The target is a Mycobacteriaceae OmdA domain containing protein.

Target sequence: MTEREVLDVRAPEHWEQWLEANHDTASDVWVRLFNKAAGDVPLGYGEAVEIALCFGWIDSLARGYDEVSRIQRFSPRTPKSAWSKSNVDRVTRLIESGRMRPQGLRHVDAAKAEGRWPPIQADGGTP

Starting antibody Fv, with each chain numbered sequentially: VH: QVQLVQSGAEVKKPGASVKVSCKAFGYTFTKYDLHWVRQAPGQGLEWVGWIWNGDGDTNYAQKFQGRVTMTRDTSISTAYMELSRLRSDDTAVYYCARLHTPKDPTVIWGQGTMVTVSS VL: DIQMTQSPSSVSASVGDRVTIACRASESIDKDLNWYQQRPGKAPQLLIYAASKLQSGVPSRFSGSGSGTDFTLTINSLQPEDFATYYCQQEHSEPLTFGGGTKLEIK

The two are predicted to dock like this:
């Protein structure tokens, strides 16, 4: 595990603002996500993924952090980044609602141009 | 003192299911993920997925999605991995492991559970 | 998925030798690489994490180096207990993936 700082986000707006400022210069970030047993959740996993997808970022790795939280790594998509069924569904809804940003759309367009959209599923699992 | 102890070897027929247990000792079970990794005879290591013992959230490798279920019972500090619709190529030693985190660098592996799938 | 390629698949060496094992990732994984040792019939044991950091209790004759896509495990002054199979493993993204292993044999 690398020794990177953990971003302690207190609201979805904080996560979005961080991505606004850093999405094209940062290589990754670890976001602290609280489990439901800890009470109110300042930023849910699904919300975090949706916001990241808008900027062309993806979740990749989760690790335990303390009794009430985990840390989730987010990083920019690469040309080799896979498209899971759940992320395809999320992106589809984000496009339909007008939330998807140009940064995220470029990755979708690239995948479509290369014939990778929608992804081919194997063994009945999600892509 | 800190250890993971797994259930004993299993012999199954194709199409059956197997449920392997992993009991934690000497640490607060709910503060950590547990990972499952398997190794076919004479082969390398393959990650199956993890479970967050605190709330039961899971993430599975795509290869196992739809066939694997990971659960835990926090009252006895025990995690479980169930693999269904077994095939002969599921024959492997299945390990549970607590991997290092930013707050705790300690890594612990269970002793392994041999699962043999034969007709 | 990030593919990990190890070389060589096996190596024969004598006690006292220096051995180098290579690991290549199919895309950059920064320094998110671990090295494991596995003796026959035993669970893997972590040797190196974060590419170069020695796990507690591991002898200083083990060292790791590299970043990005190319990584190396070096064993200086090989000892009899070092004859085992070695695996690299990336923890940059899920699924976690391992190299194919390098079997180190005494000769």
């Amino acid at each position: 595990m690398t020794e990177r700082e953990v971003l302690d986000v207190r609201a979805p707006e904080h996560w979005e603002q961080w991505l606004e400022a850093n999405h094209d210069t940062a290589s990754d970030v670890w976001v602290r996500l609280f489990n439901k047993a800890a009470g109110d959740v300042p930023l849910g996993y699904g919300e975090a993924v949706e916001i990241a997808l808008c900027f062309g970022w993806i979740d990749s790795l989760a690790r335990g952090y303390d009794e009430v939280s985990r840390i989730q790594r987010f990083s920019p998509r690469t040309p080799k980044s896979a498209w899971s069924k759940s992320n395809v569904d999320r992106v589809t809804r984000l496009i339909e609602s007008g939330r998807m940003r140009p940064q995220g759309l470029r990755h979708v367009d690239a995948a479509k141009a290369e014939g990778r959209w929608p992804p081919i599923q194997a063994d009945g699992g999600t892509p | 003192q800190v250890q993971l102890v797994q259930s004993g070897a299993e012999v199954k027929k194709p199409g059956a299911s197997v449920k392997v247990s992993c009991k934690a000792f000497g640490y607060t079970f709910t503060k950590y993920d547990l990972h499952w990794v398997r190794q076919a005879p004479g082969q390398g290591l393959e990650w199956v997925g993890w479970i967050w013992n605190g709330d039961g959230d899971t993430n599975y490798a795509q290869k196992f999605q739809g066939r694997v279920t990971m659960t835990r019972d926090t009252s006895i500090s025990t995690a479980y991995m169930e693999l269904s619709r077994l095939r002969s190529d599921d024959t492997a030693v299945y390990y549970c492991a607590r991997l290092h985190t930013p707050k705790d660098p300690t890594v612990i592996w269970g002793q392994g559970t041999m699962v043999t799938v034969s007709s | 998925d990030i593919q990990m390629t190890q070389s060589p698949s096996s190596v024969s060496a004598s006690v006292g030798d220096r051995v180098t094992i290579a690991c290549r990732a199919s895309e950059s994984i920064d320094k998110d690489l671990n090295w494991y040792q596995q003796r026959p019939g035993k669970a893997p044991q972590l040797l190196i994490y974060a590419a170069s950091k020695l796990q507690s209790g591991v002898p200083s004759r083990f060292s790791g180096s590299g970043s990005g896509t190319d990584f190396t495990l070096t064993i200086n002054s090989l000892q009899p207990e070092d004859f085992a199979t070695y695996y690299c493993q990336q923890e940059h993204s899920e699924p976690l993936t391992f190299g194919g292993g390098t079997k180190l044999e005494i000769k």

All structures and binding effects described here were computed, and none has been tested by experiment.

## Step 1: heavy P102S

The heavy P102S swap in CDR-H3 was predicted to destabilize the complex. Proline had rested against target Met1 and Ile71, whereas the serine variant could not be placed reliably. The ring may have supplied both nonpolar contact and loop stiffness. The starting Fv remained the working design.

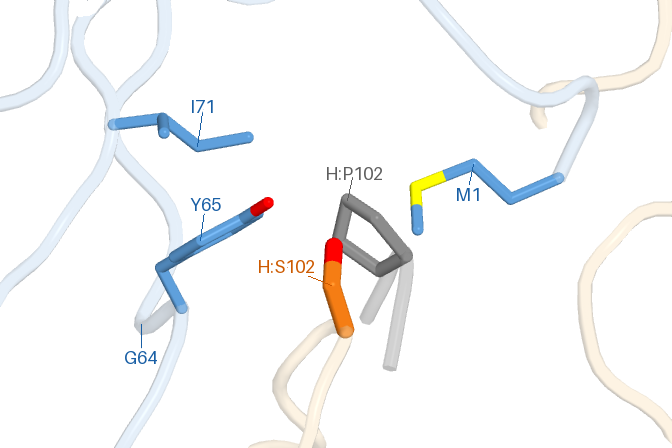
Heavy P102S, with the old side chain in gray, the new in orange, and target Met1, Gly64, Tyr65 and Ile71 in blue. Each close-up shows one of several predicted models, with close polar atoms joined by dashes; some don't hold up in repeat predictions, and the text doesn't count them.

## Step 2: light E94R

With light E94R in CDR-L3, the modelled interface deteriorated, and the swap was dropped. Glutamate had lain along target Ser60 and Leu61, pairing backbones with Ser60 and hydrogen bonding to the Ala62 backbone. Arginine left the binding mode uncertain, perhaps because a long cation suited this strand poorly.

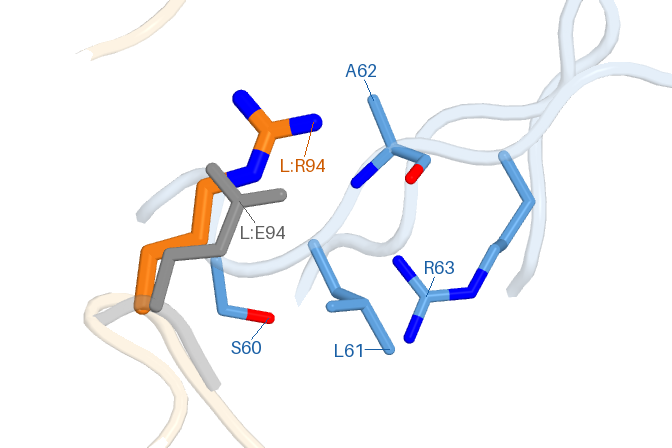
Light E94R, overlaid on the earlier design's pose, beside target Ser60, Leu61, Ala62 and Arg63.

## Step 3: light A50L

Light A50L in CDR-L2 had a neutral predicted effect and was not kept. Alanine had only grazed target Met1, while leucine packed against it. Covering a potentially mobile chain end may have been worth little.

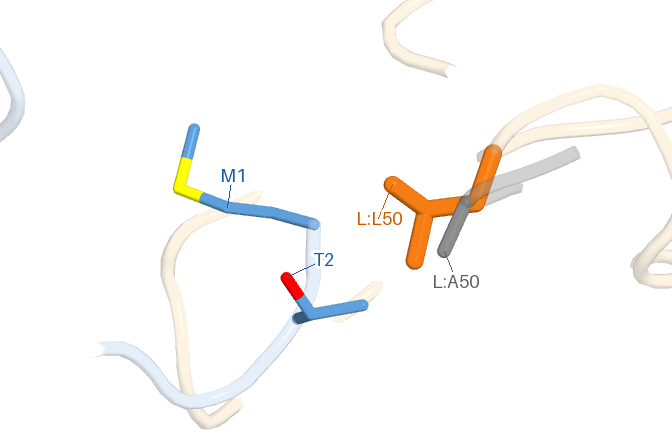
Light A50L near target Met1 and Thr2.

## Step 4: heavy T28L

Heavy T28L in CDR-H1 was expected neither to help nor to hurt. Leucine turned a glancing contact with target Glu67 into a fuller one, but a hydrocarbon presumably offered that charged residue little. Threonine stayed.

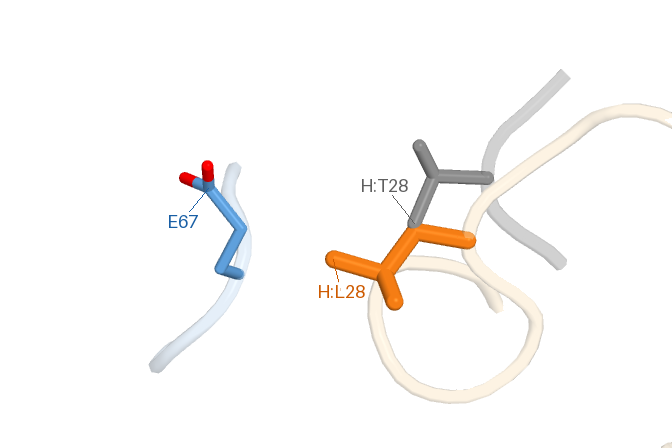
Heavy T28L beside target Glu67.

## Step 5: heavy L99E

The predicted effect of heavy L99E in CDR-H3 was negative, so leucine was retained. It had only brushed target Arg63. Glutamate could in principle have paired with that arginine, but no dependable pose emerged, and the contacts did not explain the loss.

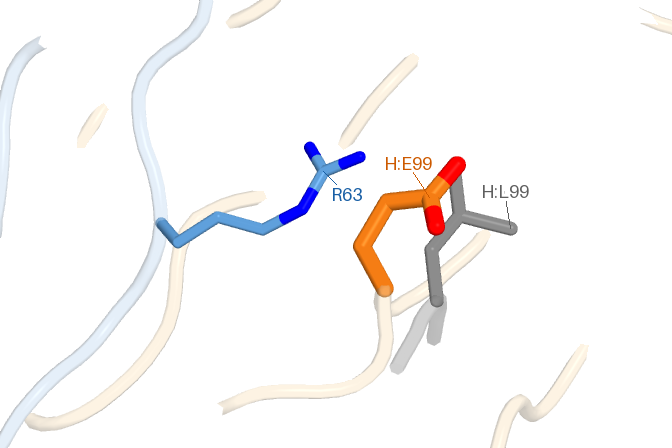
Heavy L99E with target Arg63.

## Step 6: heavy H100Y

Heavy H100Y in CDR-H3 left the modelled interface about as good as before and was set aside. Histidine had packed against target Met1 and hydrogen bonded to its backbone. Tyrosine instead used its own backbone to bond to target Arg63, while light Glu94 lost its backbone pairing with target Ser60. Gains and losses may have cancelled.

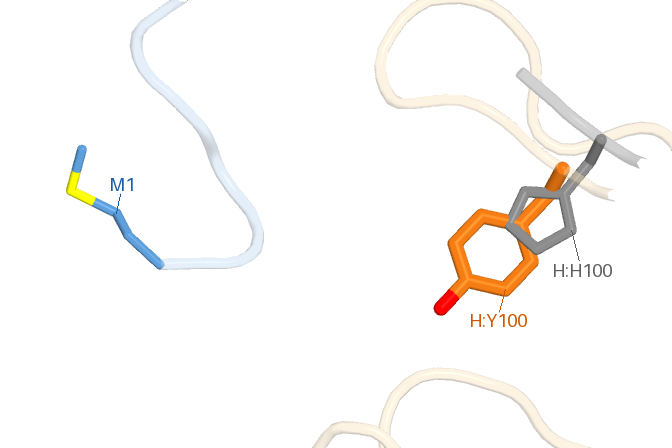
Heavy H100Y shown with target Met1.

## Step 7: heavy K31R

Predicted stability held steady with heavy K31R in CDR-H1. Lysine had leaned on target Glu67; arginine kept that contact, added a salt bridge to it and reached target Asp66. The cost of desolvating the charges may have offset the pairing, and lysine stayed.

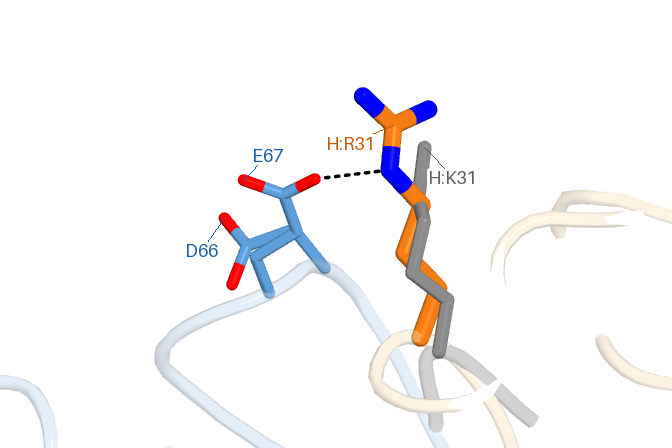
Heavy K31R next to target Asp66 and Glu67.

## Step 8: light D30K

The charge reversal light D30K in CDR-L1 made no clear difference to predicted binding and was not adopted. Aspartate had formed a salt bridge with target Arg4. Lysine bridged to target Asp28 and hydrogen bonded to target Ser27, but sat near the positive Arg4. This patch of mixed charge seemed to accept either sign.

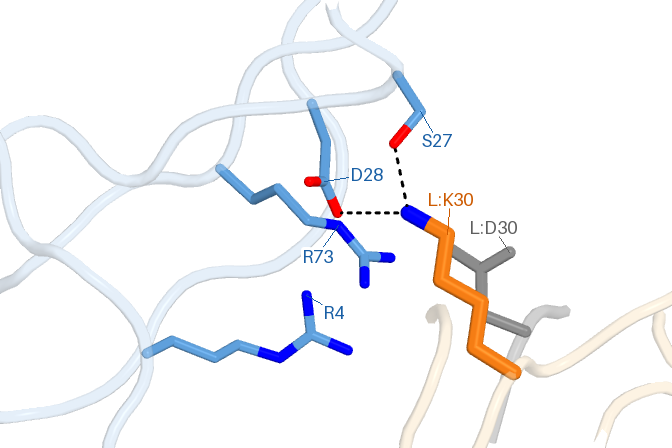
Light D30K among target Arg4, Ser27, Asp28 and Arg73.

## Step 9: heavy L99D

Heavy L99D was expected to hurt and was discarded. Leucine's marginal contact with target Arg63 gave way to an uncertain pose, as with glutamate. In this background, shortening the acid evidently did not make it acceptable.

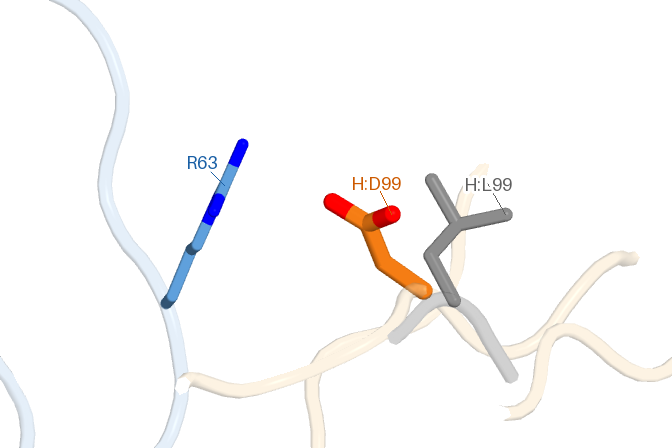
Heavy L99D with target Arg63.

## Step 10: heavy W52Q, light S93T and E94Y

Together, heavy W52Q in CDR-H2 and light S93T and E94Y in CDR-L3 were predicted to destabilize the complex. Heavy Trp52 had covered target Gly64 and Arg70, light Ser93 had skimmed target Ser60, Leu61 and Arg73, and light Glu94 had held the target strand from Ser60 to Ala62. The variant had no trustworthy pose, and no single swap could be blamed. None was kept.

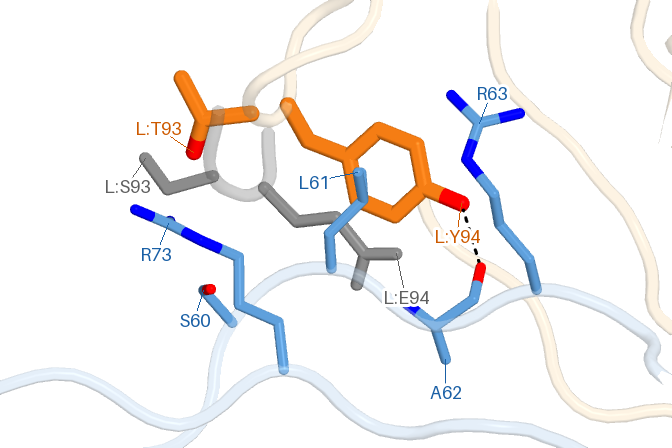
Light E94Y and S93T with target Ser60, Leu61, Ala62, Arg63 and Arg73.

## Step 11: light D30Y

Light D30Y was predicted to be neutral and was passed over. The salt bridge to target Arg4 disappeared, and tyrosine scarcely reached target Ser27 and Pro76. Heavy Asp55 also lost its bridge to target Arg70, and light Glu94 its packing on target Ser60. Like the lysine swap, this suggested that light position 30 was permissive.

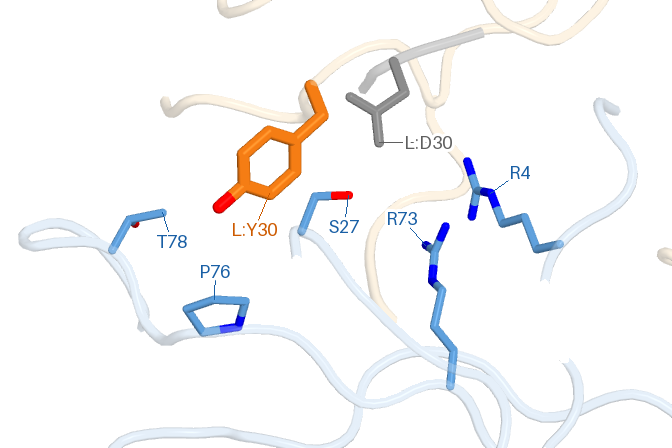
Light D30Y amid target Arg4, Ser27, Arg73, Pro76 and Thr78.

## Step 12: heavy D33N

The modelled interface deteriorated with heavy D33N in CDR-H1, so aspartate remained. It had hydrogen bonded to the backbone of target Gly64, and the similarly sized asparagine yielded no convincing placement. The charge or acceptor oxygens of the carboxylate probably mattered.

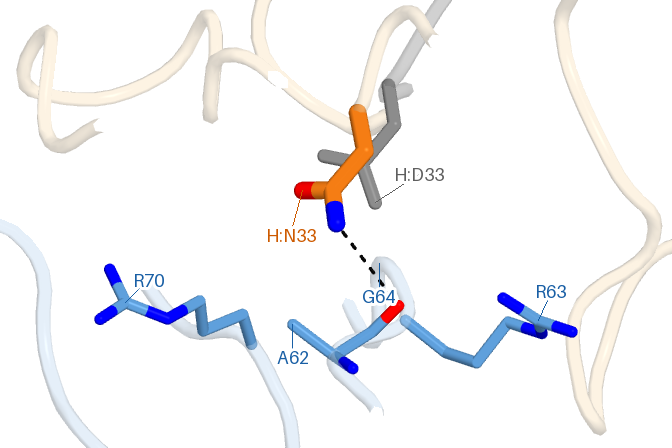
Heavy D33N near target Ala62, Arg63, Gly64 and Arg70.

## Step 13: heavy H35K, light K31L and D32Y

Combining heavy H35K in CDR-H1 with light K31L and D32Y in CDR-L1 had a negative predicted effect, and all were dropped. Heavy His35 had lightly touched target Arg63, light Lys31 had lacked a steady partner, and light Asp32 had formed salt bridges with target Arg4 and Arg73. The new pose was unresolved. Losing those bridges or adding a cation near target Arg63 could have contributed.

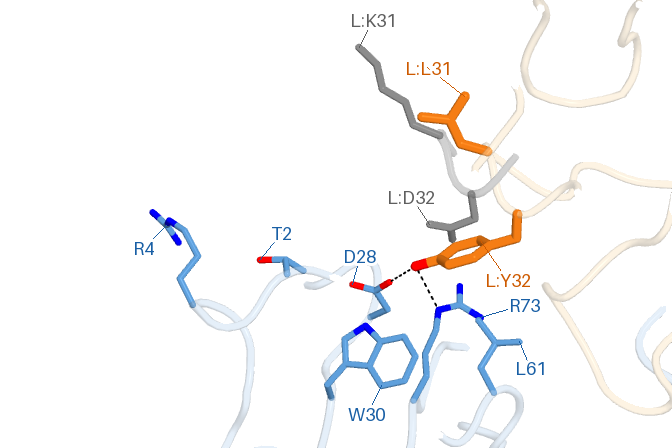
Light D32Y and K31L with target Thr2, Arg4, Asp28, Trp30, Leu61 and Arg73.

## Step 14: light D32H

With light D32H, the modelled interface improved, and this variant became the working design. Histidine gave up the salt bridges to target Arg4 and Arg73, hydrogen bonded to target Asp28, and packed against both Asp28 and Arg73. A compact polar ring may have fitted between opposite charges better than an acid did.

Elsewhere, heavy Pro102 traded target Met1 for Trp30, heavy His100 stopped packing on target Met1, and heavy Trp50 came off target Ala62.

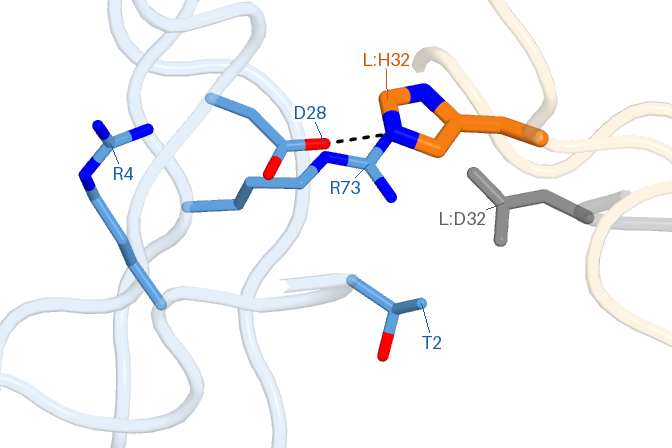
Light D32H beside target Thr2, Arg4, Asp28 and Arg73.

## Step 15: heavy W52Q and L99D, light H32D

Heavy W52Q and L99D, made with the reversion light H32D, were expected to hurt, and the working design stood. Heavy Trp52 had spanned target Gly64, Ser69 and Arg70; glutamine packed and hydrogen bonded only with Arg70. Heavy Asp99 formed a salt bridge with target Arg63, which leucine had hardly reached. Light Asp32 bridged to target Arg4 in place of histidine's contacts with target Asp28 and Arg73.

The pose shifted, and among other changes heavy Trp50 regained target Ala62 while heavy Asp57 lost its bridge to target Arg70. Removing the histidine plausibly contributed to the decline, though this step did not isolate it.

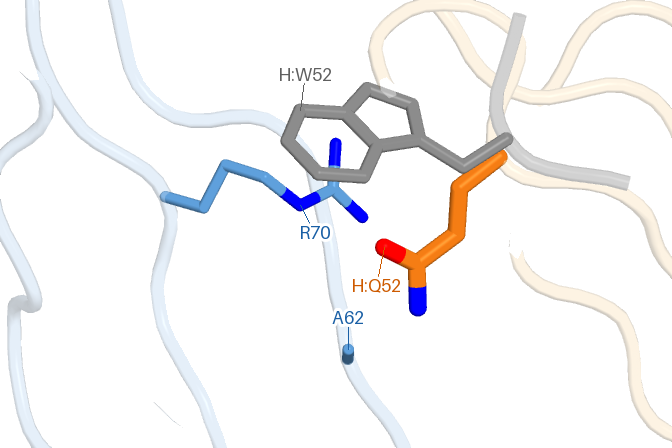
Heavy W52Q, with the old binder overlaid on the new pose, near target Ala62 and Arg70.

## Step 16: heavy W52S, L99D and H100R

Heavy W52S, L99D and H100R were jointly predicted to stabilize the complex, and all entered the working design. Of the tryptophan's partners, heavy Ser52 kept only target Arg70. Where leucine and histidine had made faint contact with target Arg63, heavy Asp99 now formed a salt bridge and heavy Arg100 packed against it despite their like charges.

Heavy Asp33 exchanged its bond to target Gly64 for a bridge to target Arg70, while heavy Asp57 lost its own bridge there. Heavy Thr28 and Asp55 gained packing on target Glu67 and Asn35, respectively, and heavy Thr101 left target Arg63.

Arginines can stack when a nearby acid offsets their charge, which may have happened here. Since heavy L99D had fared poorly alone and in step 15, its value seemed to depend on its surroundings, and the credit belonged to the combination.

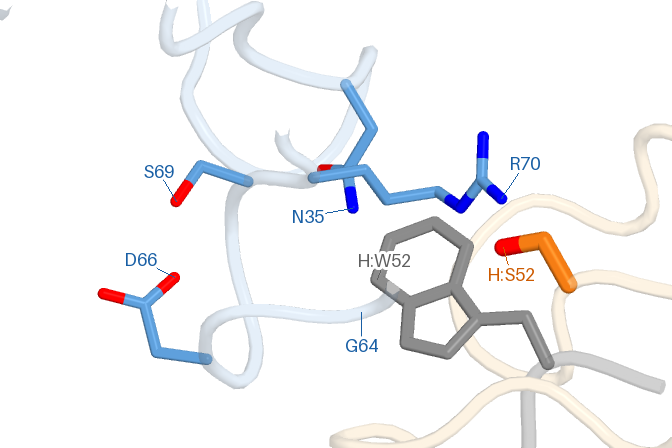
Heavy W52S with target Asn35, Gly64, Asp66, Ser69 and Arg70.

## Step 17: light E94F

The predicted effect of light E94F was positive, and it was carried forward. By then, glutamate had only loose contact with target Ser60, Leu61 and Ala62. Phenylalanine restored the backbone pairing with Ser60 and lay against Leu61 and Ala62, whose nonpolar surface probably suited the ring. The similar tyrosine had appeared only alongside other swaps in a different background, so step 10 did not rule out aromatics.

Heavy Asp33 returned from target Arg70 to Gly64, and heavy Asp55 and Asp57 engaged Arg70 as heavy Ser52 withdrew. Light Glu91 stopped packing on target Leu61.

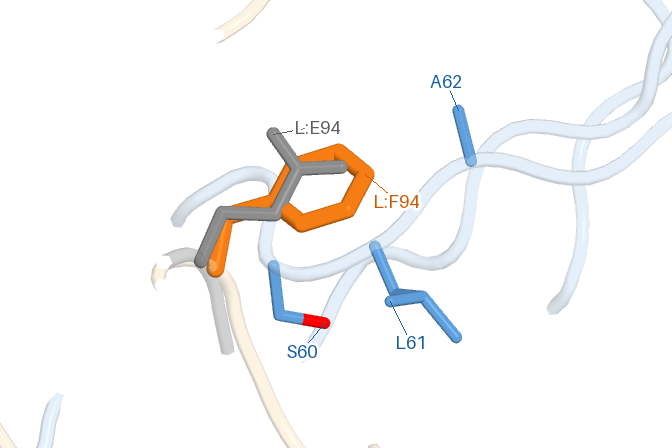
Light E94F along target Ser60, Leu61 and Ala62.

## What the predictions favor

The best design came from step 17 and carried heavy W52S, L99D and H100R with light D32H and E94F. Its interface was modelled with confidence and was predicted to be far better than the starting one.

Final sequence: VH: QVQLVQSGAEVKKPGASVKVSCKAFGYTFTKYDLHWVRQAPGQGLEWVGWISNGDGDTNYAQKFQGRVTMTRDTSISTAYMELSRLRSDDTAVYYCARDRTPKDPTVIWGQGTMVTVSS VL: DIQMTQSPSSVSASVGDRVTIACRASESIDKHLNWYQQRPGKAPQLLIYAASKLQSGVPSRFSGSGSGTDFTLTINSLQPEDFATYYCQQEHSFPLTFGGGTKLEIK

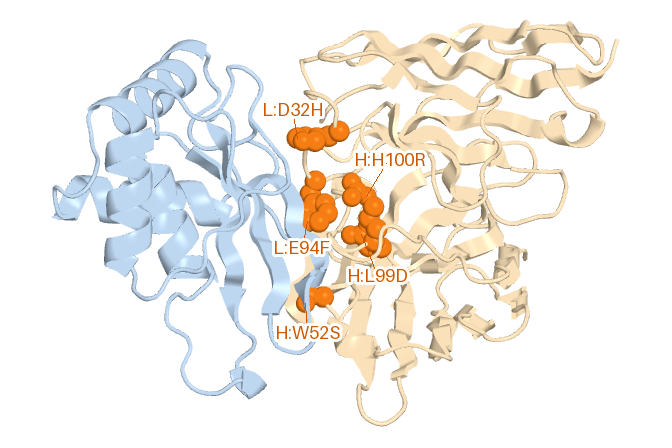
The whole final complex, with the target in pale blue, the binder in pale orange and side chains that differ from the start as orange spheres.

The predictions favored a binder that followed the target strands from Ser60 to Arg73 and met their arginines with acids: heavy Asp99 and light Glu91 at target Arg63, and heavy Asp55 and Asp57 at target Arg70. Heavy Asp99 was favored only in company with heavy Ser52 and Arg100, and the other three acids were never varied.

They also favored an aspartate at heavy 33 for the target Gly64 backbone, a proline at heavy 102 against target Tyr65 and Ile71, a compact histidine ring at light 32 against target Arg73, and a nonpolar phenylalanine at light 94 over target Leu61 and Ala62.

The swaps to avoid, as modelled in the starting background, were serine at heavy 102, asparagine at heavy 33, arginine at light 94 and an acid introduced alone at heavy 99. Extra contact with target Met1 or Glu67, or a different side chain at light 30, brought no expected gain.